Editing a nanobody against an HPt domain-containing protein

The target is an HPt domain-containing protein from Rhodospirillales: MPQPPPSPSEPPPANATPCDREILDMEPMLRNFGGPGPTVTMLYALFLENADELSRVLNERLALGDLDGVRLAAHSAAGAARTAGAGRVADLFGSVEEAALRGDAAVMRRDAAALDRALADVKILIARI

The starting binder is a 116-residue nanobody: EVQLVESGGGLVQAGGSLRLFCAASGFTVSSFTMAWLRQAPGKRREWVALINKSGRTSYADSVKDRFTISRDNAKNTVSLQMNSLKPEDTAIYFCARMRYLQFDLWGQGTQVTVSS

A model of the two together, with the target as the first chain:
Amino acid sequence: MPQPPPSPSEPPPANATPCDREILDMEPMLRNFGGPGPTVTMLYALFLENADELSRVLNERLALGDLDGVRLAAHSAAGAARTAGAGRVADLFGSVEEAALRGDAAVMRRDAAALDRALADVKILIARI
Amino acid sequence: EVQLVESGGGLVQAGGSLRLFCAASGFTVSSFTMAWLRQAPGKRREWVALINKSGRTSYADSVKDRFTISRDNAKNTVSLQMNSLKPEDTAIYFCARMRYLQFDLWGQGTQVTVSS
């Protein structure tokens, strides 16, 4: 049975844009751990470290033509990004996974190349908390 | 069957030391990132220390250089050595397993009370 979330009566974040939430939706993490603080900072640092490593592995496998290796790295990273609230990063990893399954090298390369900028956008938003 | 059981809590004077233990059953501690968290009265639960699958450790700034997390794979336990204790360290301490950026298994907690 789900517990009701702690529902602080705080107002929505001022000046948040829909674009920012598509890059990183922080609300579930902040709600679960009571707002910004060392725990949330540590969890986002773990996410970024893992996403950077999986992006590196993905690009290495892509250069080798190892489509199953690309698929596995992309699958794992998409799941982690979804849990962290990084929707654009999750979508890019998901697109690379699907492209690897069908052998679409152009889409694989395009969307894998976009990951660096998408992750940088997440890092910028994490730095503001 | 899958559970974590903390022990080693108690009353200690400021400046003293205490060692907490976390016994795991139903899974292997080295297959997960394991963490200690604490909750002081009227406060939210906060992270204290973690140890990842490879044995790398990290600590909250408030406890760095005073607390040491370690893992004993043969006994399937995680421990927390707490030195130079302060009254601010008074809390219930929980051992937790991390999966996918979530703490998905918790022990019942063990009380640590640091008197001035």

The site lies on the target's helices. It combines hydrophobic side chains (M29, F33, M42, L43, L46, F47, L54), small residues (S76, G79, A80, A84) and polar ones (N32, T39, N50, E53, T83). Numbering is sequential along each chain, with no antibody scheme.

None of these binders has been made or tested, so every structure and binding effect is a prediction. Each candidate is built on the best design so far, called the template.

Following L101G in CDR3, the binder is predicted to bind less tightly. Glycine removes a hydrophobic side chain and frees the backbone, but neither version has a reliable placement on the target, so no particular contact can be blamed.

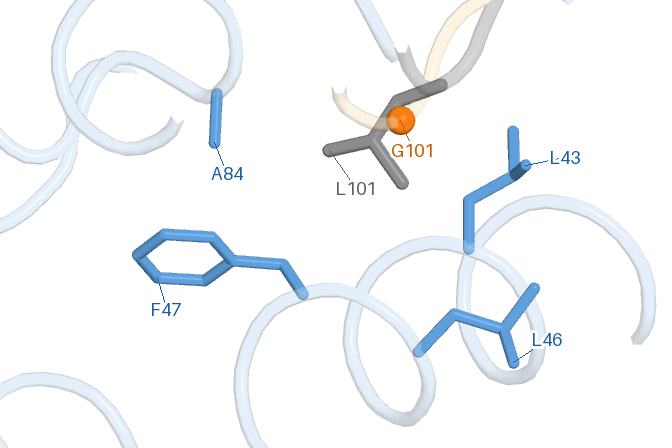
L101G, with the old side chain in gray, the new residue in orange and target residues L43, L46, F47 and A84 in blue. Dashes in these pictures mark polar contacts in a single prediction; the text goes by what most predictions agree on, which may be fewer bonds.

With F103N, also in CDR3, predicted binding weakens. An aromatic ring becomes a small polar amide, which may cost hydrophobic surface, though the docking remains too uncertain to say where.

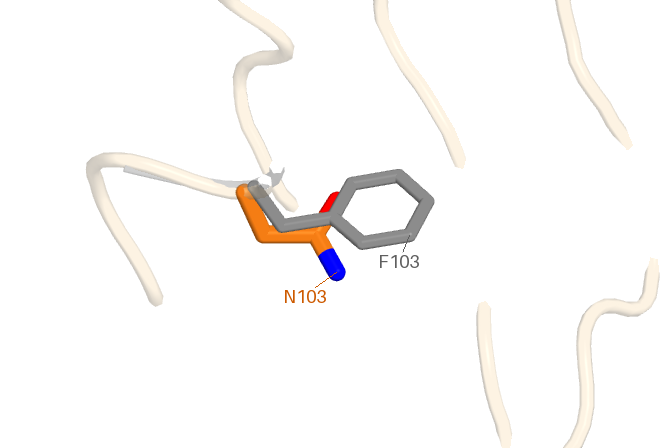
F103N, with the old binder laid onto the new pose.

Judged against the template, the Q102E candidate's modelled hold is about the same. This CDR3 edit adds a negative charge with little change in shape, and the binder's placement stays unresolved. Q102 is kept.

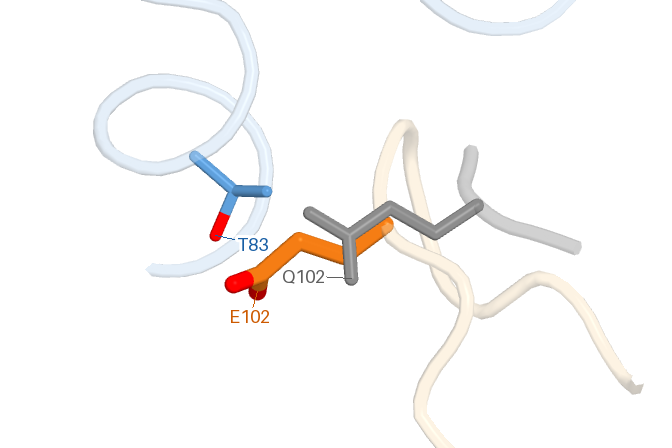
Q102E with target residue T83.

Once L50D is made in CDR2, the binder is expected to bind more loosely. Aspartate is much harder to bury than leucine, but there are no trustworthy contacts to confirm that as the cause.

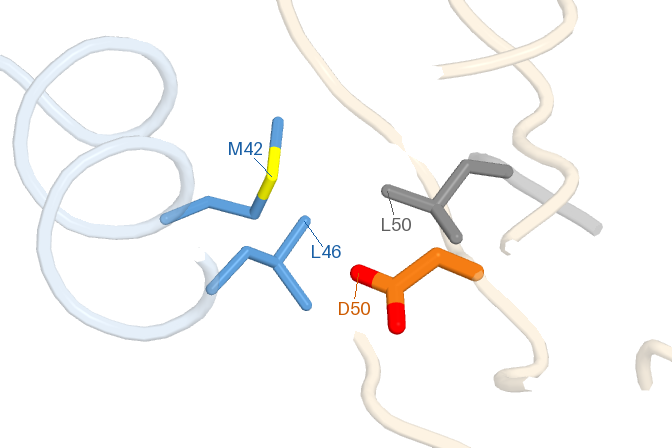
L50D with target residues M42 and L46.

Following L50M, the binder is predicted to bind less tightly, still without a settled pose. Methionine is hydrophobic too, so the two edits here suggest that leucine's branched shape may matter as well as its greasiness.

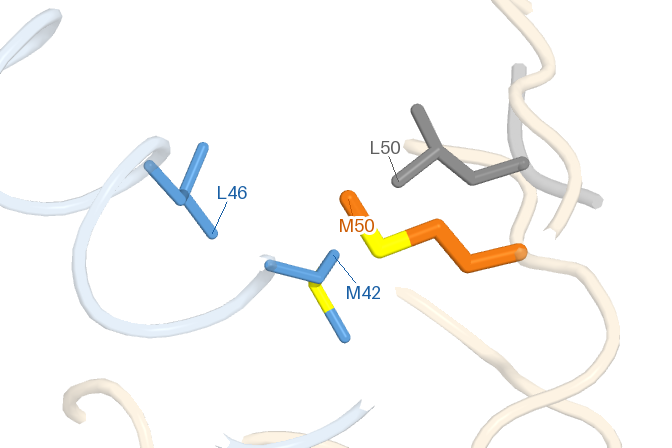
L50M with target residues M42 and L46.

With F103R, computed binding weakens. Arginine keeps bulk but trades the ring for a positive charge. The pose is too uncertain to explain this, though both polar replacements fall short of phenylalanine.

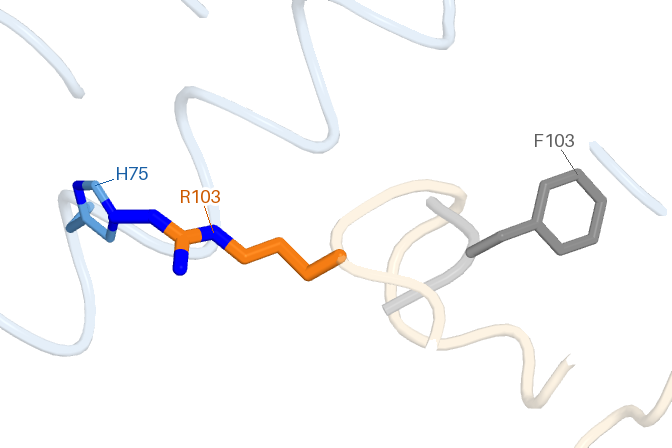
F103R with target residue H75, the old binder laid onto the new pose.

Judged against the template, M98L+Y100Q+F103E has a looser predicted hold. CDR3 loses two aromatic rings and gains a charge, but the three edits cannot be separated, and no dependable pose emerges. The starting design remains the template.

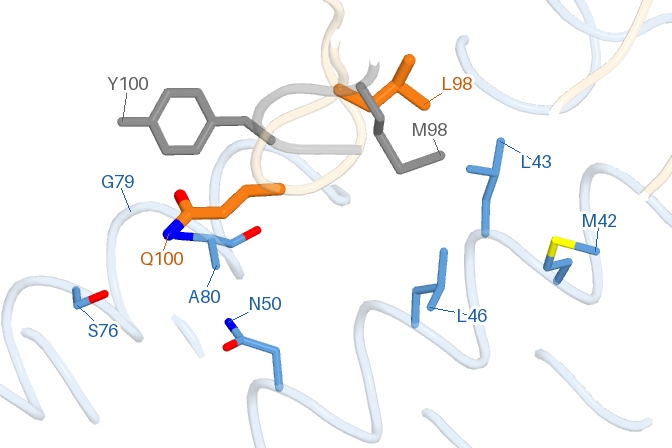
Y100Q and M98L with target residues including M42, L46, N50 and S76.

Once L101T is made, the binder is expected to bind far more tightly, and this candidate becomes the template. A well-defined pose appears, with the binder's T101 resting against target L43 and F47. Threonine is shorter than leucine and branches close to the backbone, which may help the loop settle in this version of the binder while offering a methyl group to the hydrophobic patch.

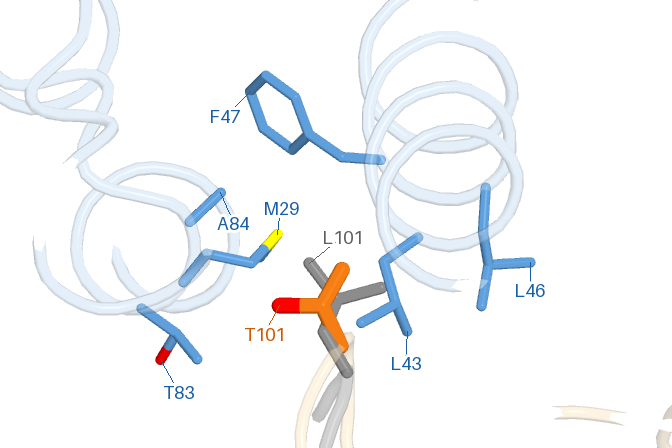
L101T with target residues including L43, L46, F47 and T83.

Following R56Y+Y100H+T101V, the binder is predicted to bind far less tightly. In CDR2, R56 forms a salt bridge with target E49, whereas tyrosine finds no lasting partner. H100 lies against target G79, A80 and T83 just as Y100 does, and V101 keeps target F47 while trading L43 for M29 and A84. The lost charge pair is a plausible cause, but either CDR3 edit could contribute.

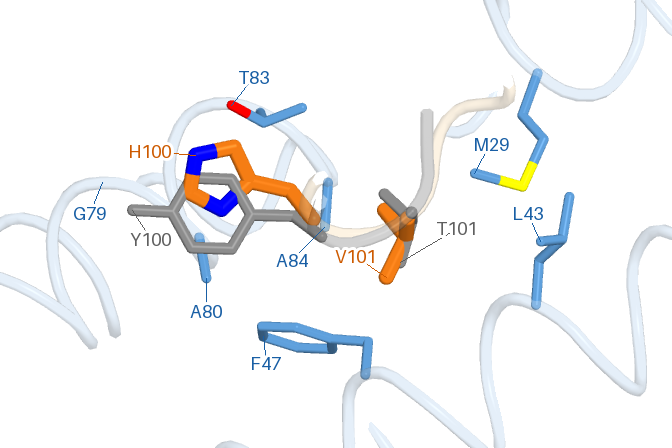
T101V and Y100H with target residues including M29, F47, G79 and T83.

With N52L in CDR2, predicted binding improves, and the edit joins L101T in the template. The asparagine has no consistent contact with the target, while leucine grazes target L46. A nonpolar side chain probably suits the edge of this hydrophobic surface better, although so light a touch may not explain the whole gain.

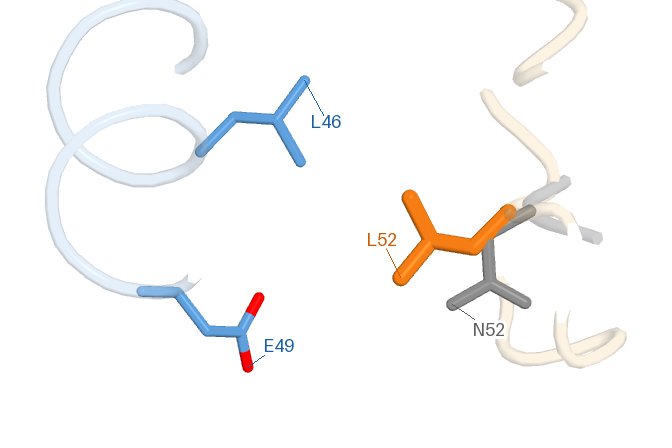
N52L with target residues L46 and E49.

Judged against the template, the T101D candidate's modelled hold is far looser. Aspartate keeps the contact with target F47 and exchanges L43 for L46. That puts a carboxylate against side chains that cannot replace its hydrogen bonds to water, so the contact probably costs more than it returns.

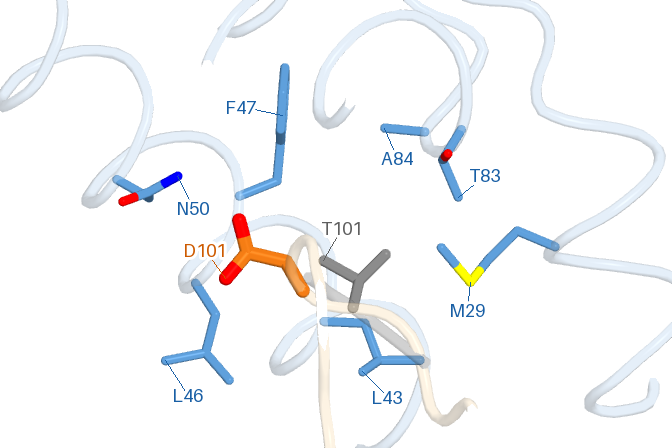
T101D with target residues including L43, L46, F47 and N50.

Once S58G is made in CDR2, the binder is expected to bind far more loosely. Serine has no stable target contact and glycine only brushes target T39, yet the whole binder shifts. Its framework residue W47 gains target F33, and its L50 gains F33 and T39. In exchange, W47 loses a backbone hydrogen bond to target T39 and its packing against M42, and the binder's R44 leaves target G34. In this template, the new packing apparently fails to repay those losses.

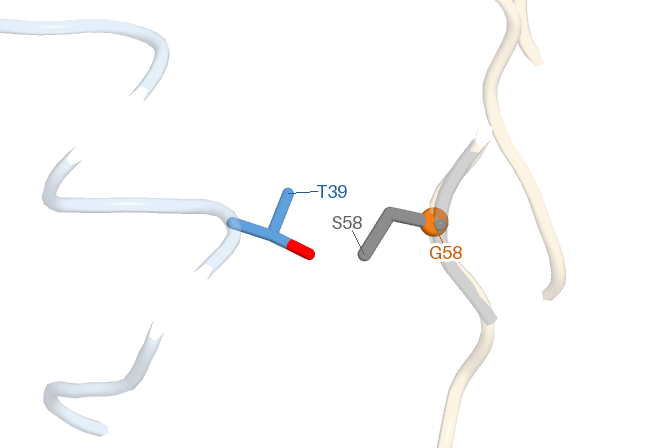
S58G with target residue T39, the old binder laid onto the new pose.

Following L52P, the binder is predicted to bind less tightly. The light contact with target L46 disappears, and proline may also distort CDR2 by restricting its backbone. Neither asparagine nor proline holds that contact, which supports a role for leucine's reach.

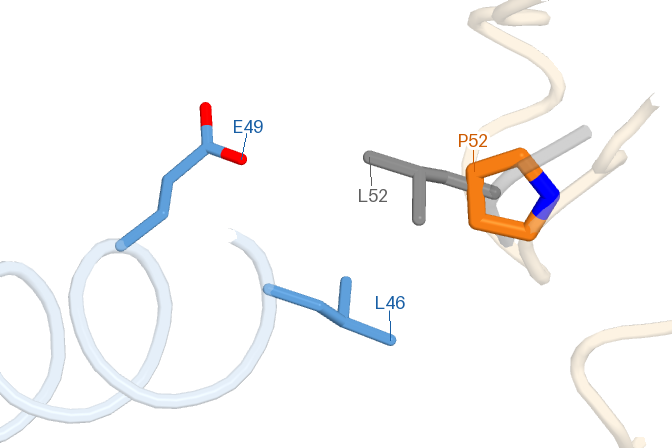
L52P with target residues L46 and E49.

With R56P+M98Y+T101I, computed binding weakens sharply, and the binder no longer has a reliable placement. In the template, R56 pairs with target E49, M98 lies against target L46, and T101 meets target L43 and F47. The candidate removes a charge, stiffens CDR2 and enlarges two CDR3 side chains at once, so the loss cannot be assigned to any one edit.

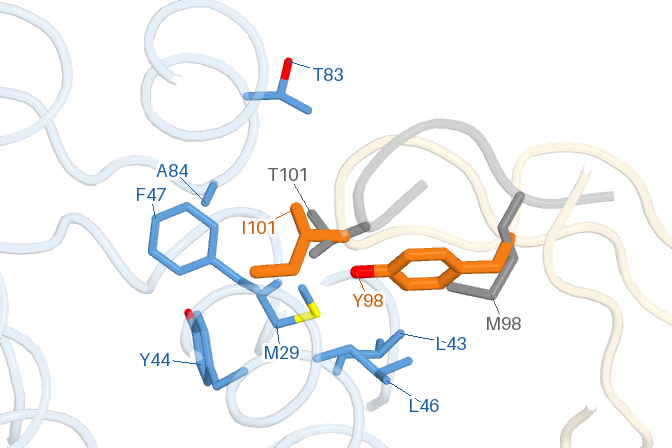
T101I and M98Y with target residues including L43, Y44, L46 and F47.

Judged against the template, R99Q leaves the predicted hold about the same. This CDR3 arginine has no regular partner on the target, and glutamine only skims target T83, which suggests a peripheral position. The template keeps R99 and still carries just N52L+L101T.

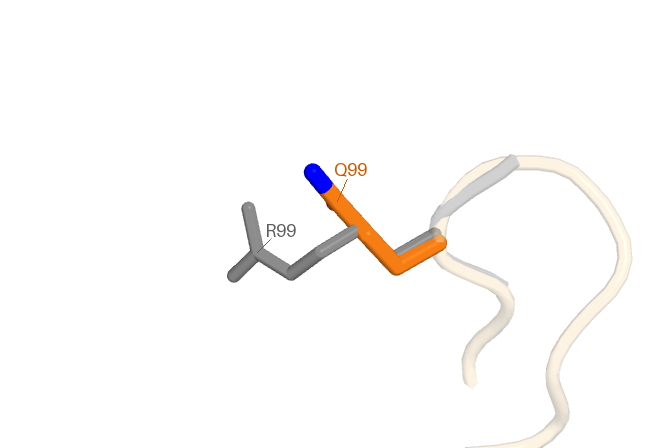
R99Q, with no target residue near enough to draw.

Once S54G+S58G+T101L is made, the binder is expected to bind more tightly, and this candidate becomes the template. The restored L101 gives up threonine's contact with target L43, nestles against L46, F47, A80 and T83, and makes a backbone hydrogen bond to T83. In CDR2, position 54 has no steady contact as either serine or glycine, while G58 lightly meets target T39 and M42.

The pose moves much as it does with S58G alone. The binder's W47 and L50 gain target F33, and L50 also reaches L43. W47 again loses target M42 and the hydrogen bond to T39, and the binder's R44 loses target G34. Since S58G alone fares far worse, one or both of its companions must make the difference. Leucine may fill the shifted interface better than threonine, but a contribution from S54G cannot be excluded.

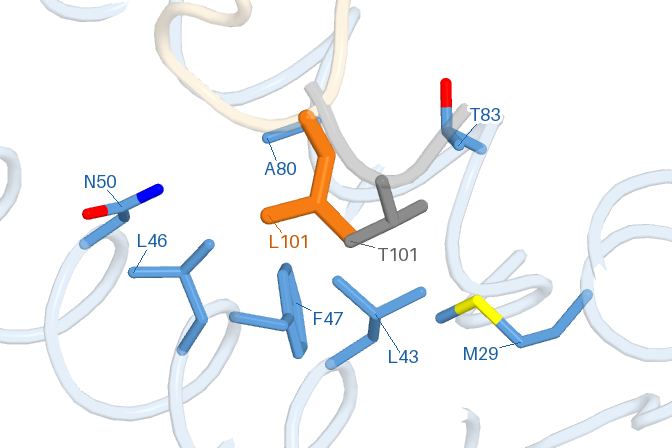
T101L with target residues including L46, F47, A80 and T83.

That candidate is the best design overall, with a confidently modelled interface and far better predicted binding than the start: EVQLVESGGGLVQAGGSLRLFCAASGFTVSSFTMAWLRQAPGKRREWVALILKGGRTGYADSVKDRFTISRDNAKNTVSLQMNSLKPEDTAIYFCARMRYLQFDLWGQGTQVTVSS

Its net edits are N52L+S54G+S58G, all in CDR2. Position 101 ends as the leucine it begins with, a sign that the preferred side chain there depends on the rest of the binder.

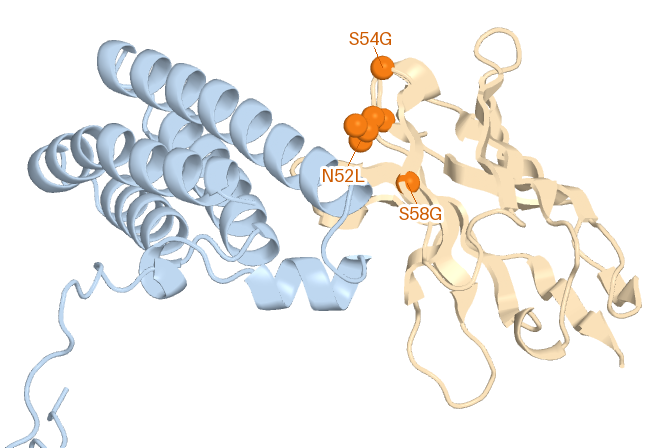
The final complex, with the target in pale blue, the binder in pale orange and the side chains that differ from the start as orange spheres.

For this target, the predictions favor broad hydrophobic packing across the helices. The binder's W47, L50, M98 and F103 gather around target F33, with W47 also reaching T39 and L50 reaching L43. In the starting design, leucine at 50 beats aspartate and methionine, and phenylalanine at 103 beats asparagine and arginine. Leucine is also the best residue tried at 52, and it ends up against target M42. So does the binder's R56, which pairs with target E49 in the earlier pose. The binder's Y100 lays its aromatic side chain against target N50, L54 and S76, and Q102 covers target G79. R56, M98 and Y100 are never edited alone and W47 is never edited, so the case for keeping them rests mainly on their contacts.

At binder position 101, the predictions favor an uncharged side chain that fits against target F47: threonine with the original CDR2, leucine with the remodelled one. Positions 99 and 102 tolerate the polar swaps tried. The edits to avoid are glycine or aspartate at 101, polar residues at 50 or 103, proline at 52, and glycine at 58 without its accompanying edits.